Engineer: The target is a CRM domain-containing protein from the Asgard group, possibly just one domain of it: MSYNIDKIRHESPKIRIGKRGITENVIHEIKNVLKKDRALKIKCLQVVPSESIRAIAANISKLTDSRVVEIRGKTIILAL

The starting binder is a nanobody: EVQLVESGGGLVQPGGSLRLSCAASGFFLNFYYTSWVRQAPGKGLEWIGRITLLGSTNYNPSLKSLVTISRDNSKNTLYLQMNSLRAEDTATYYCATGLDESTDIAAFKYWGQGTTVTVSS

Folding the sequences together gives this model.
């Protein structure tokens, strides 16, 4: 693994997901960050229902060919 | 509170067209896979089609030439355009939200109350 999970847990999220949702541009940006950093933290804003976070994480993982490392509240860590 | 509210149903003549709306509140449609489903009187549920979270559409092959699904994210509203309507299209039409890409109606979590379309002379 070329990433440090503890560092990612403590830094600001690279991507925030709000009411505009998961768009082509968001997916493209996630892929670019993953290509560069091999992992990233996503924050789902308050408006995003808590019960949807697991489904959102799974859908993003499939769309970006990544895996879900951690879900904590409304934050998601993805990695290659 | 999660809510889906369908509207736009009514009486329409055979051969006519109708656009149904499904307004969502308490969540955003563009996080989910949202389907249109119908139930004709005395019949079971029939999946019409869905829009994915990224905006791609998939349709029941038997209905594909008659329907178009679209979504306006700024209004958090899903639409069903129906054309060349026939008496057999008389049904209650529902929008329903699934958490994943499954088109299995039994897996849909949030449902509207439905809007009724009657196709009759």
């Amino acid at each position: 693994m070329s990433y440090n999970i503890d560092k990612i847990r403590h830094e600001s999220p690279k991507i925030r997901i709000g009411k505009r949702g998961i768009t082509e541009n968001v997916i493209h940006e996630i892929k670019n960050v993953l290509k560069k950093d091999r992992a990233l933290k996503i924050k789902c804003l308050q408006v995003v229902p808590s019960e949807s976070i697991r489904a959102i994480a799974a859908n993003i993982s499939k769309l970006t060919d990544s895996r879900v490392v951690e879900i904590r509240g409304k934050t998601i860590i993805l990695a290659l | 509170e999660v809510q889906l509210v369908e509207s736009g149903g009514g009486l329409v003549q055979p051969g006519g067209s109708l656009r149904l709306s499904c307004a969502a509140s308490g969540f955003f449609l563009n996080f989910y896979y949202t389907s249109w489903v119908r139930q004709a009187p005395g019949k079971g549920l029939e999946w019409i089609g869905r829009i994915t979270l990224l905006g791609s559409t998939n349709y029941n092959p038997s209905l594909k030439s008659l329907v178009t699904i679209s979504r306006d994210n700024s209004k958090n509203t899903l639409y069903l355009q129906m054309n060349s309507l026939r008496a057999e299209d008389t049904a209650t039409y529902y929008c329903a939200t699934g958490l994943d890409e499954s088109t299995d109606i039994a897996a849909f979590k949030y449902w509207g109350q439905g809007t009724t379309v009657t196709v009759s002379s």

How does it sit on the target?

Analyst: All structures and binding effects here are inferred by computation, not observed. Numbering is sequential along each chain, with no antibody scheme.

In the binder's CDR1, F28 lies against target K19 and V47, N30 hydrogen-bonds to the backbone of target R20, and F31 rests on target G21, V48 and I56. In CDR2, L53 and L54 meet target I22, with L54 also reaching target T23 and L63. In CDR3, E101 forms a salt bridge with target K62, and Y110 hydrogen-bonds to target E51.

Engineer: Could L54E with L99N cost the binder some of its grip?

Analyst: Yes, the predicted grip loosens sharply. Binder L54 covers target I22, T23 and L63, while L99 only grazes target A55. The variant cannot be placed reliably. A charge beside those hydrophobic side chains is plausibly costly, but either mutation could be responsible.

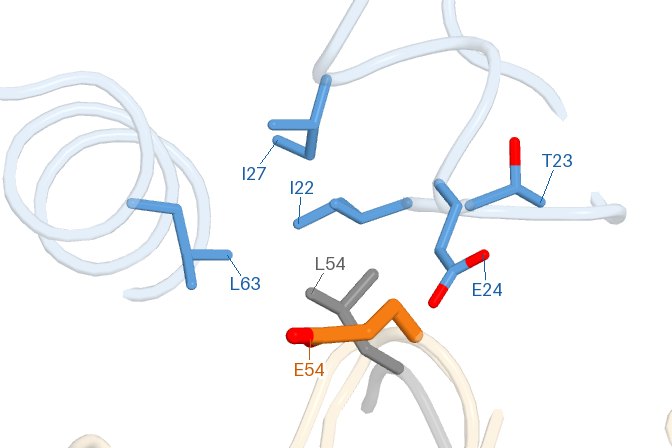
L54E, with the old side chain gray, the new one orange, and target I22, T23, E24, I27 and L63 blue. Throughout, dashed lines are the polar contacts of just the one model drawn; the discussion ignores those that don't recur across predictions.

Engineer: Is L53S deleterious to binding?

Analyst: Yes, it is predicted to be deleterious. The leucine leans on target I22, and with serine no dependable arrangement emerges. A small polar side chain probably cannot replace that hydrophobic contact. The starting design remains the parent sequence.

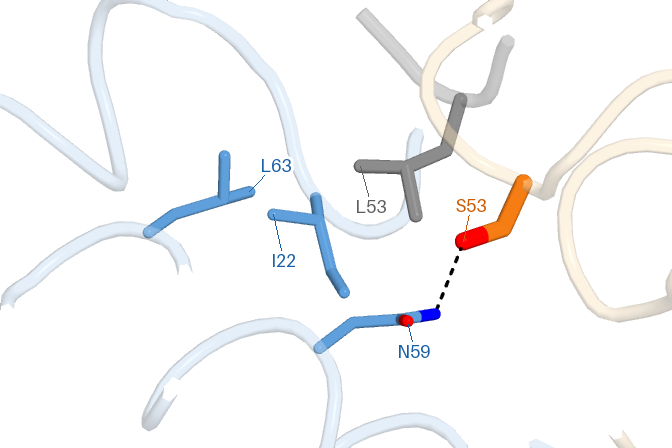
L53S beside target I22, N59 and L63.

Engineer: Is the binder worse than the parent sequence after F28E and I105F?

Analyst: No, it is predicted to bind far better, and both mutations carry forward. Binder E28 merely brushes target K19, giving up the ring's packing on K19 and V47. Position 105 has no consistent target contact before or after, though binder K109 now packs against target E51. These contacts do not readily explain so large a gain.

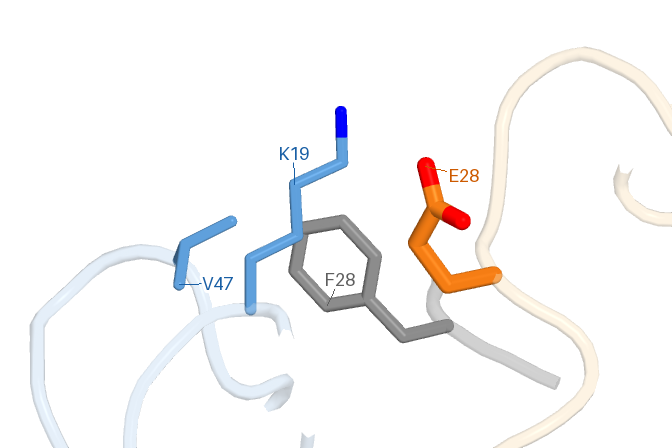
F28E beside target K19 and V47.

Engineer: Could Y32E weaken the new parent sequence's grip?

Analyst: Yes, the modelled grip loosens greatly. The tyrosine lies against target P49 and E51 and hydrogen-bonds to the latter, whereas the variant has no reliable placement. Glutamate removes the ring and probably repels E51.

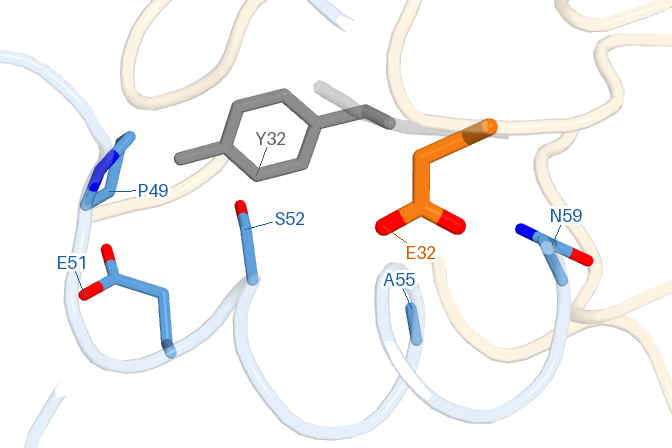
Y32E beside target P49, E51, S52, A55 and N59.

Engineer: Is Y33F harmful to binding?

Analyst: Yes, the predicted harm is large. The tyrosine hydrogen-bonds to target N59, while phenylalanine only skims A55 and N59. Binder L53 also loses its packing on target A55. Since only a hydroxyl is removed, that hydrogen bond appears important.

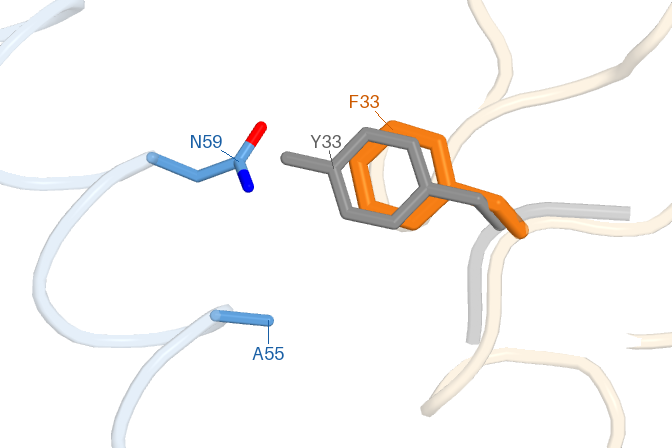
Y33F beside target A55 and N59.

Engineer: Does Y33L make a worse binder than the parent sequence?

Analyst: Yes, it is expected to bind worse. Leucine cannot keep the hydrogen bond to target N59 and hardly reaches target A55, and binder K109 stops packing against target E51. Hydrophobicity alone seems insufficient here.

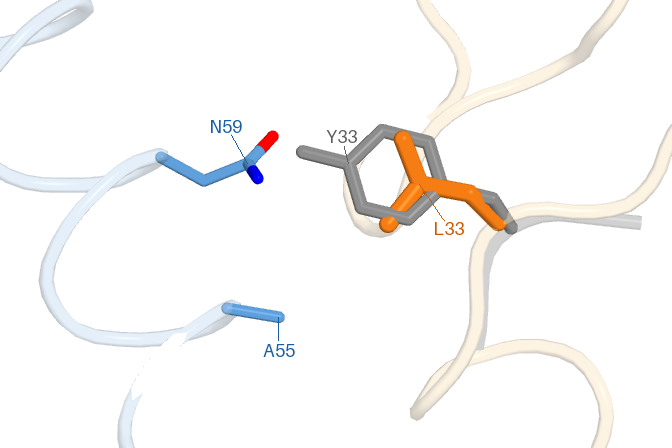
Y33L beside target A55 and N59.

Engineer: Could L54Y cost the binder some grip?

Analyst: No, the predicted grip tightens, and this variant becomes the parent sequence. Tyrosine keeps leucine's contacts with target I22, T23 and L63, and its broader ring may cover them better. The gain comes despite the loss of the salt bridge between binder E101 and target K62.

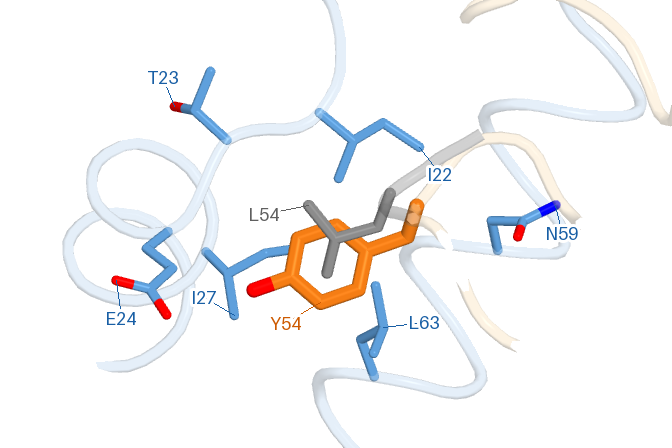
L54Y beside target I22, T23, E24, I27, N59 and L63.

Engineer: Is K109Y deleterious?

Analyst: Yes, computed binding is weaker. Both side chains pack against target E51, but only lysine forms a salt bridge with it. The positive charge is probably what the variant misses.

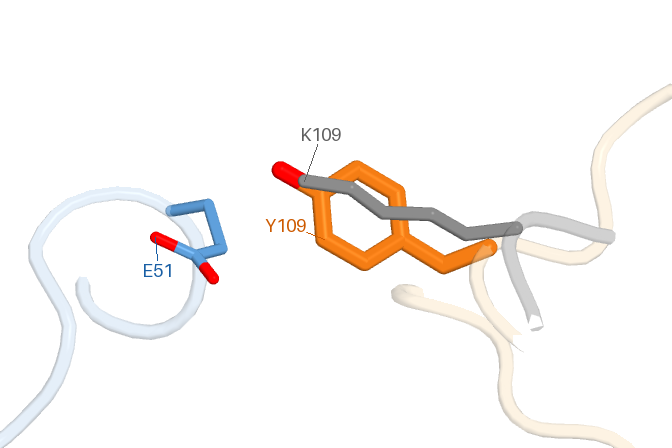
K109Y beside target E51.

Engineer: Is the binder worse after L99W?

Analyst: Yes, it is predicted to bind far worse. Tryptophan contacts target E51 as leucine does, but binder Y32 loses its packing on target P49, and binder K109 its packing on E51. The bulky ring may displace its neighbors. The bridge from binder E101 to target K62 returns without making up the loss.

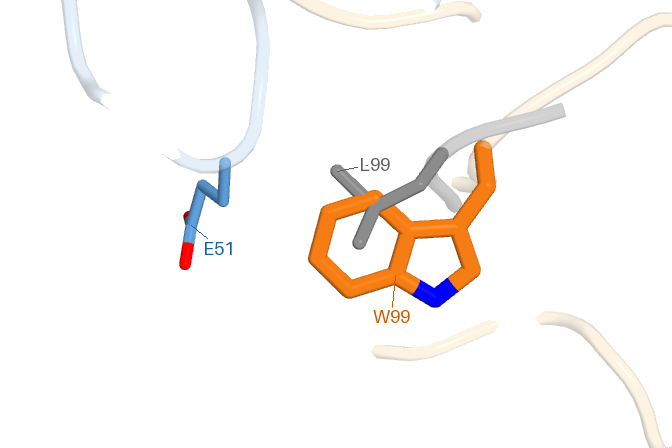
L99W beside target E51.

Engineer: Could L53Y with L99K loosen the grip?

Analyst: Yes, the modelled grip is much looser. In the parent sequence, L53 nestles among target I22, A55, I56 and N59, and L99 meets target E51. The variant yields no trustworthy pose. Tyrosine may crowd that site, or lysine may disturb CDR3, but their effects cannot be separated.

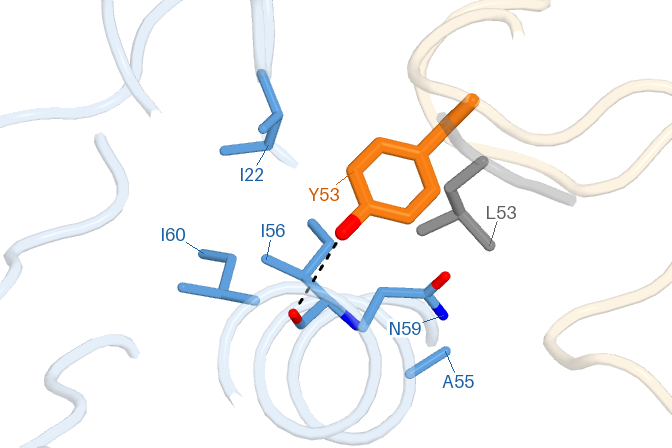
L53Y beside target I22, A55, I56, N59 and I60.

Engineer: Is the reversion E28F deleterious?

Analyst: No, it is predicted to be advantageous, and it joins the parent sequence. Where glutamate only grazes target K19, phenylalanine again lies against K19 and V47. A ring suits both valine and the hydrocarbon stem of lysine. This suggests that I105F drives the earlier paired gain, perhaps by shaping CDR3, although position 54 has changed since then.

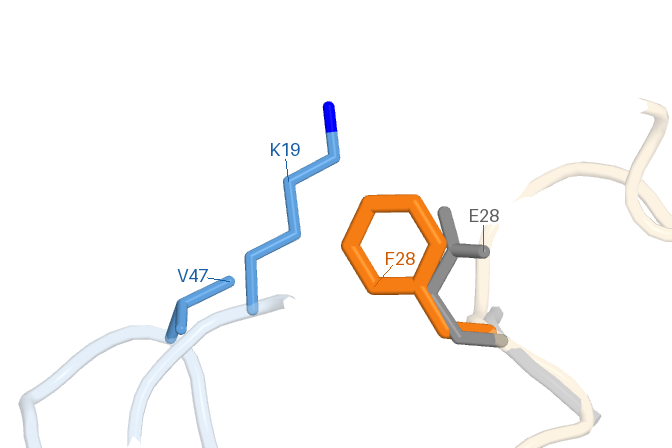
E28F beside target K19 and V47.

Engineer: Is the binder worse than this parent sequence after Y33R?

Analyst: Yes, it is expected to bind much worse. The hydrogen bond to target N59 gives way to glancing contact with A55 and N59, and binder L53 no longer packs against N59. Arginine can donate hydrogen bonds, but apparently lacks the geometry that tyrosine offers here.

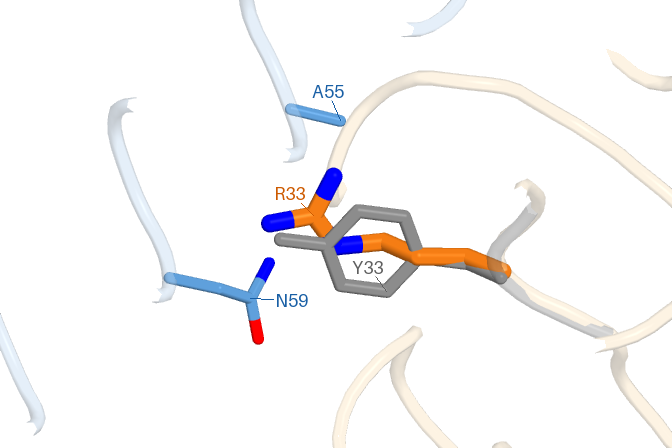
Y33R beside target A55 and N59.

Engineer: Could N30W with K109R cost some grip?

Analyst: No, the predicted grip stays about as before, and neither mutation is kept. Binder N30 hydrogen-bonds to the backbone of target K19 and R20, and tryptophan retains the bond to K19. Binder R109 preserves the salt bridge to target E51 without lysine's packing. Both changes may be tolerated, or their effects may cancel.

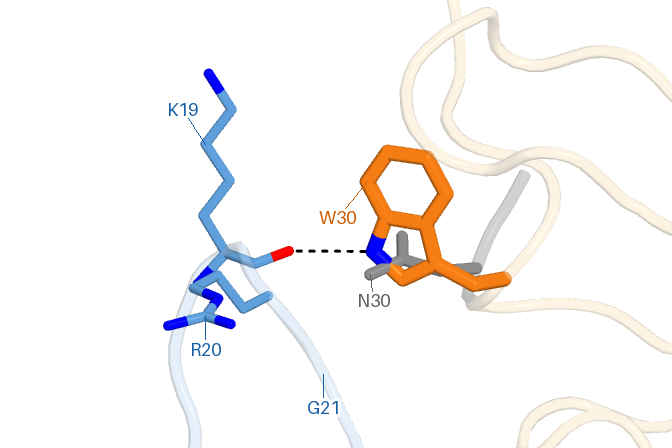
N30W beside target K19, R20 and G21.

Engineer: Is F31L deleterious to binding?

Analyst: Yes, severely so in the prediction. Binder F31 sits among target K19, G21, V48, P49 and I56, with its backbone hydrogen-bonded to target S52. With leucine, the binder's placement becomes uncertain. This site probably needs the size and flat shape of the ring.

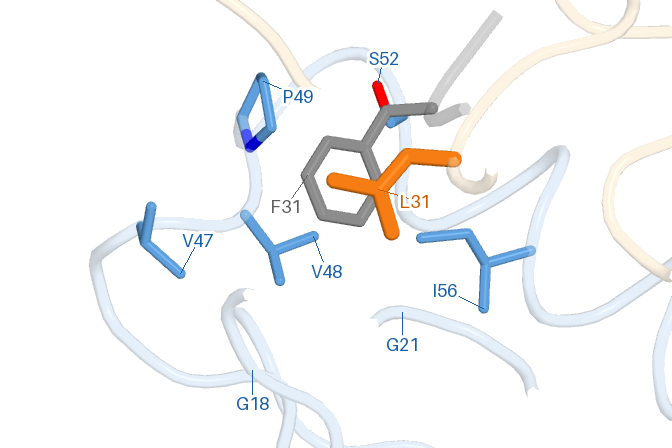
F31L beside target G18, G21, V47, V48, P49, S52 and I56.

Engineer: Do F31N and L99I together make a worse binder?

Analyst: Yes, computed binding is far worse. No convincing pose remains to show what replaces the ring's packing or binder L99's contact with target E51. Given F31L, losing the ring is the likelier cause, though L99I may contribute.

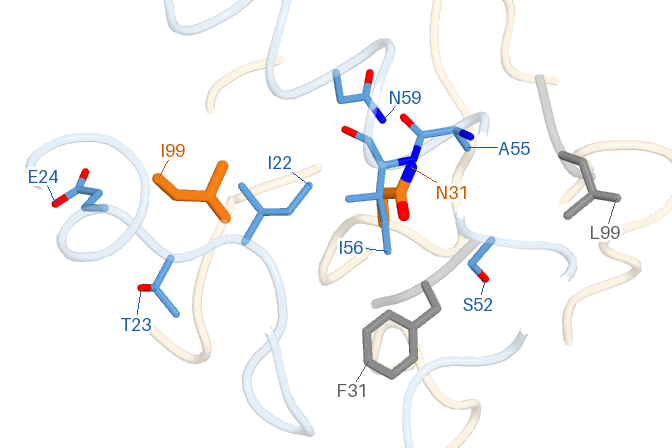
F31N and L99I with target I22, T23, E24, S52, A55, I56 and N59.

Engineer: Could N30L weaken the grip?

Analyst: No, the modelled grip is about the same, and the parent sequence stands. Leucine trades the hydrogen bonds to the backbone of target K19 and R20 for packing against R20. Binder F28 loses its packing on target K19, and binder F31 on target G21 and I56. The new contact may compensate, but it is unclear why these losses cost so little.

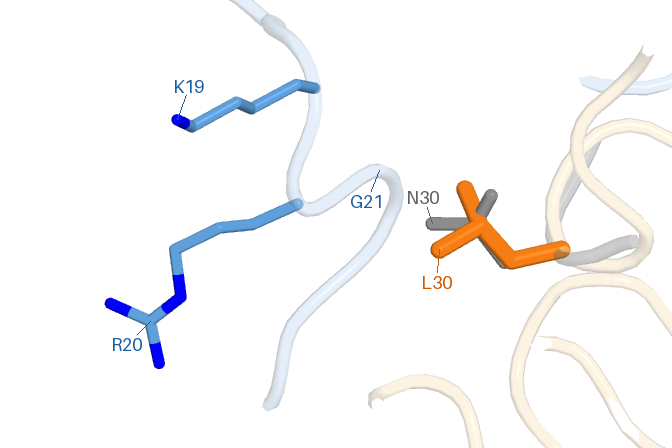
N30L beside target K19, R20 and G21.

Engineer: Which design is best overall?

Analyst: The one carrying L54Y and I105F, with F28 restored: EVQLVESGGGLVQPGGSLRLSCAASGFFLNFYYTSWVRQAPGKGLEWIGRITLYGSTNYNPSLKSLVTISRDNSKNTLYLQMNSLRAEDTATYYCATGLDESTDFAAFKYWGQGTTVTVSS

It is predicted to bind far better than the start, and its interface is modelled with confidence.

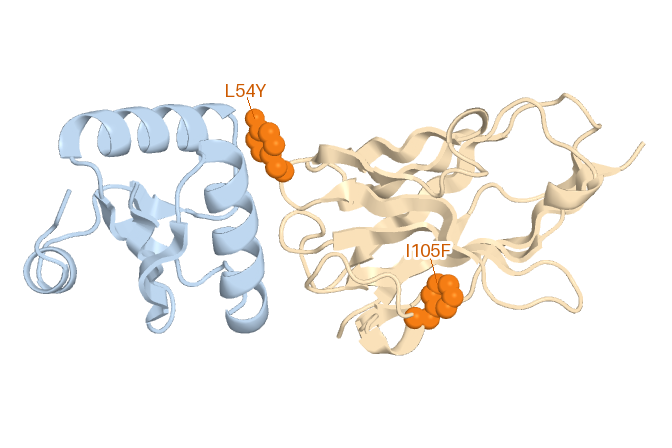
The final complex, with the target pale blue, the binder pale orange, and the side chains of binder Y54 and F105 as orange spheres.

Engineer: What does this target want from a binder?

Analyst: The predictions favor an aromatic CDR1: F28 against target K19 and V47, F31 among target V48, P49 and I56, and Y32 and Y33 hydrogen-bonding to target E51 and N59 respectively. Position 30 is more permissive.

In CDR2, they favor leucine at 53, between target I22 and the helix bearing A55, I56 and N59, and tyrosine at 54, over target I22, T23 and L63. In CDR3, they favor leucine at 99 and a positive charge at 109, both beside target E51. Binder F105 probably helps indirectly, while the salt bridge to target K62 appears dispensable.

They argue against removing the ring at binder position 31, the hydroxyl at 33 or the charge at 109, and against glutamate at 32, serine at 53 or tryptophan at 99. Glutamate at 54 and tyrosine at 53 are also suspect, though each appears only alongside another mutation.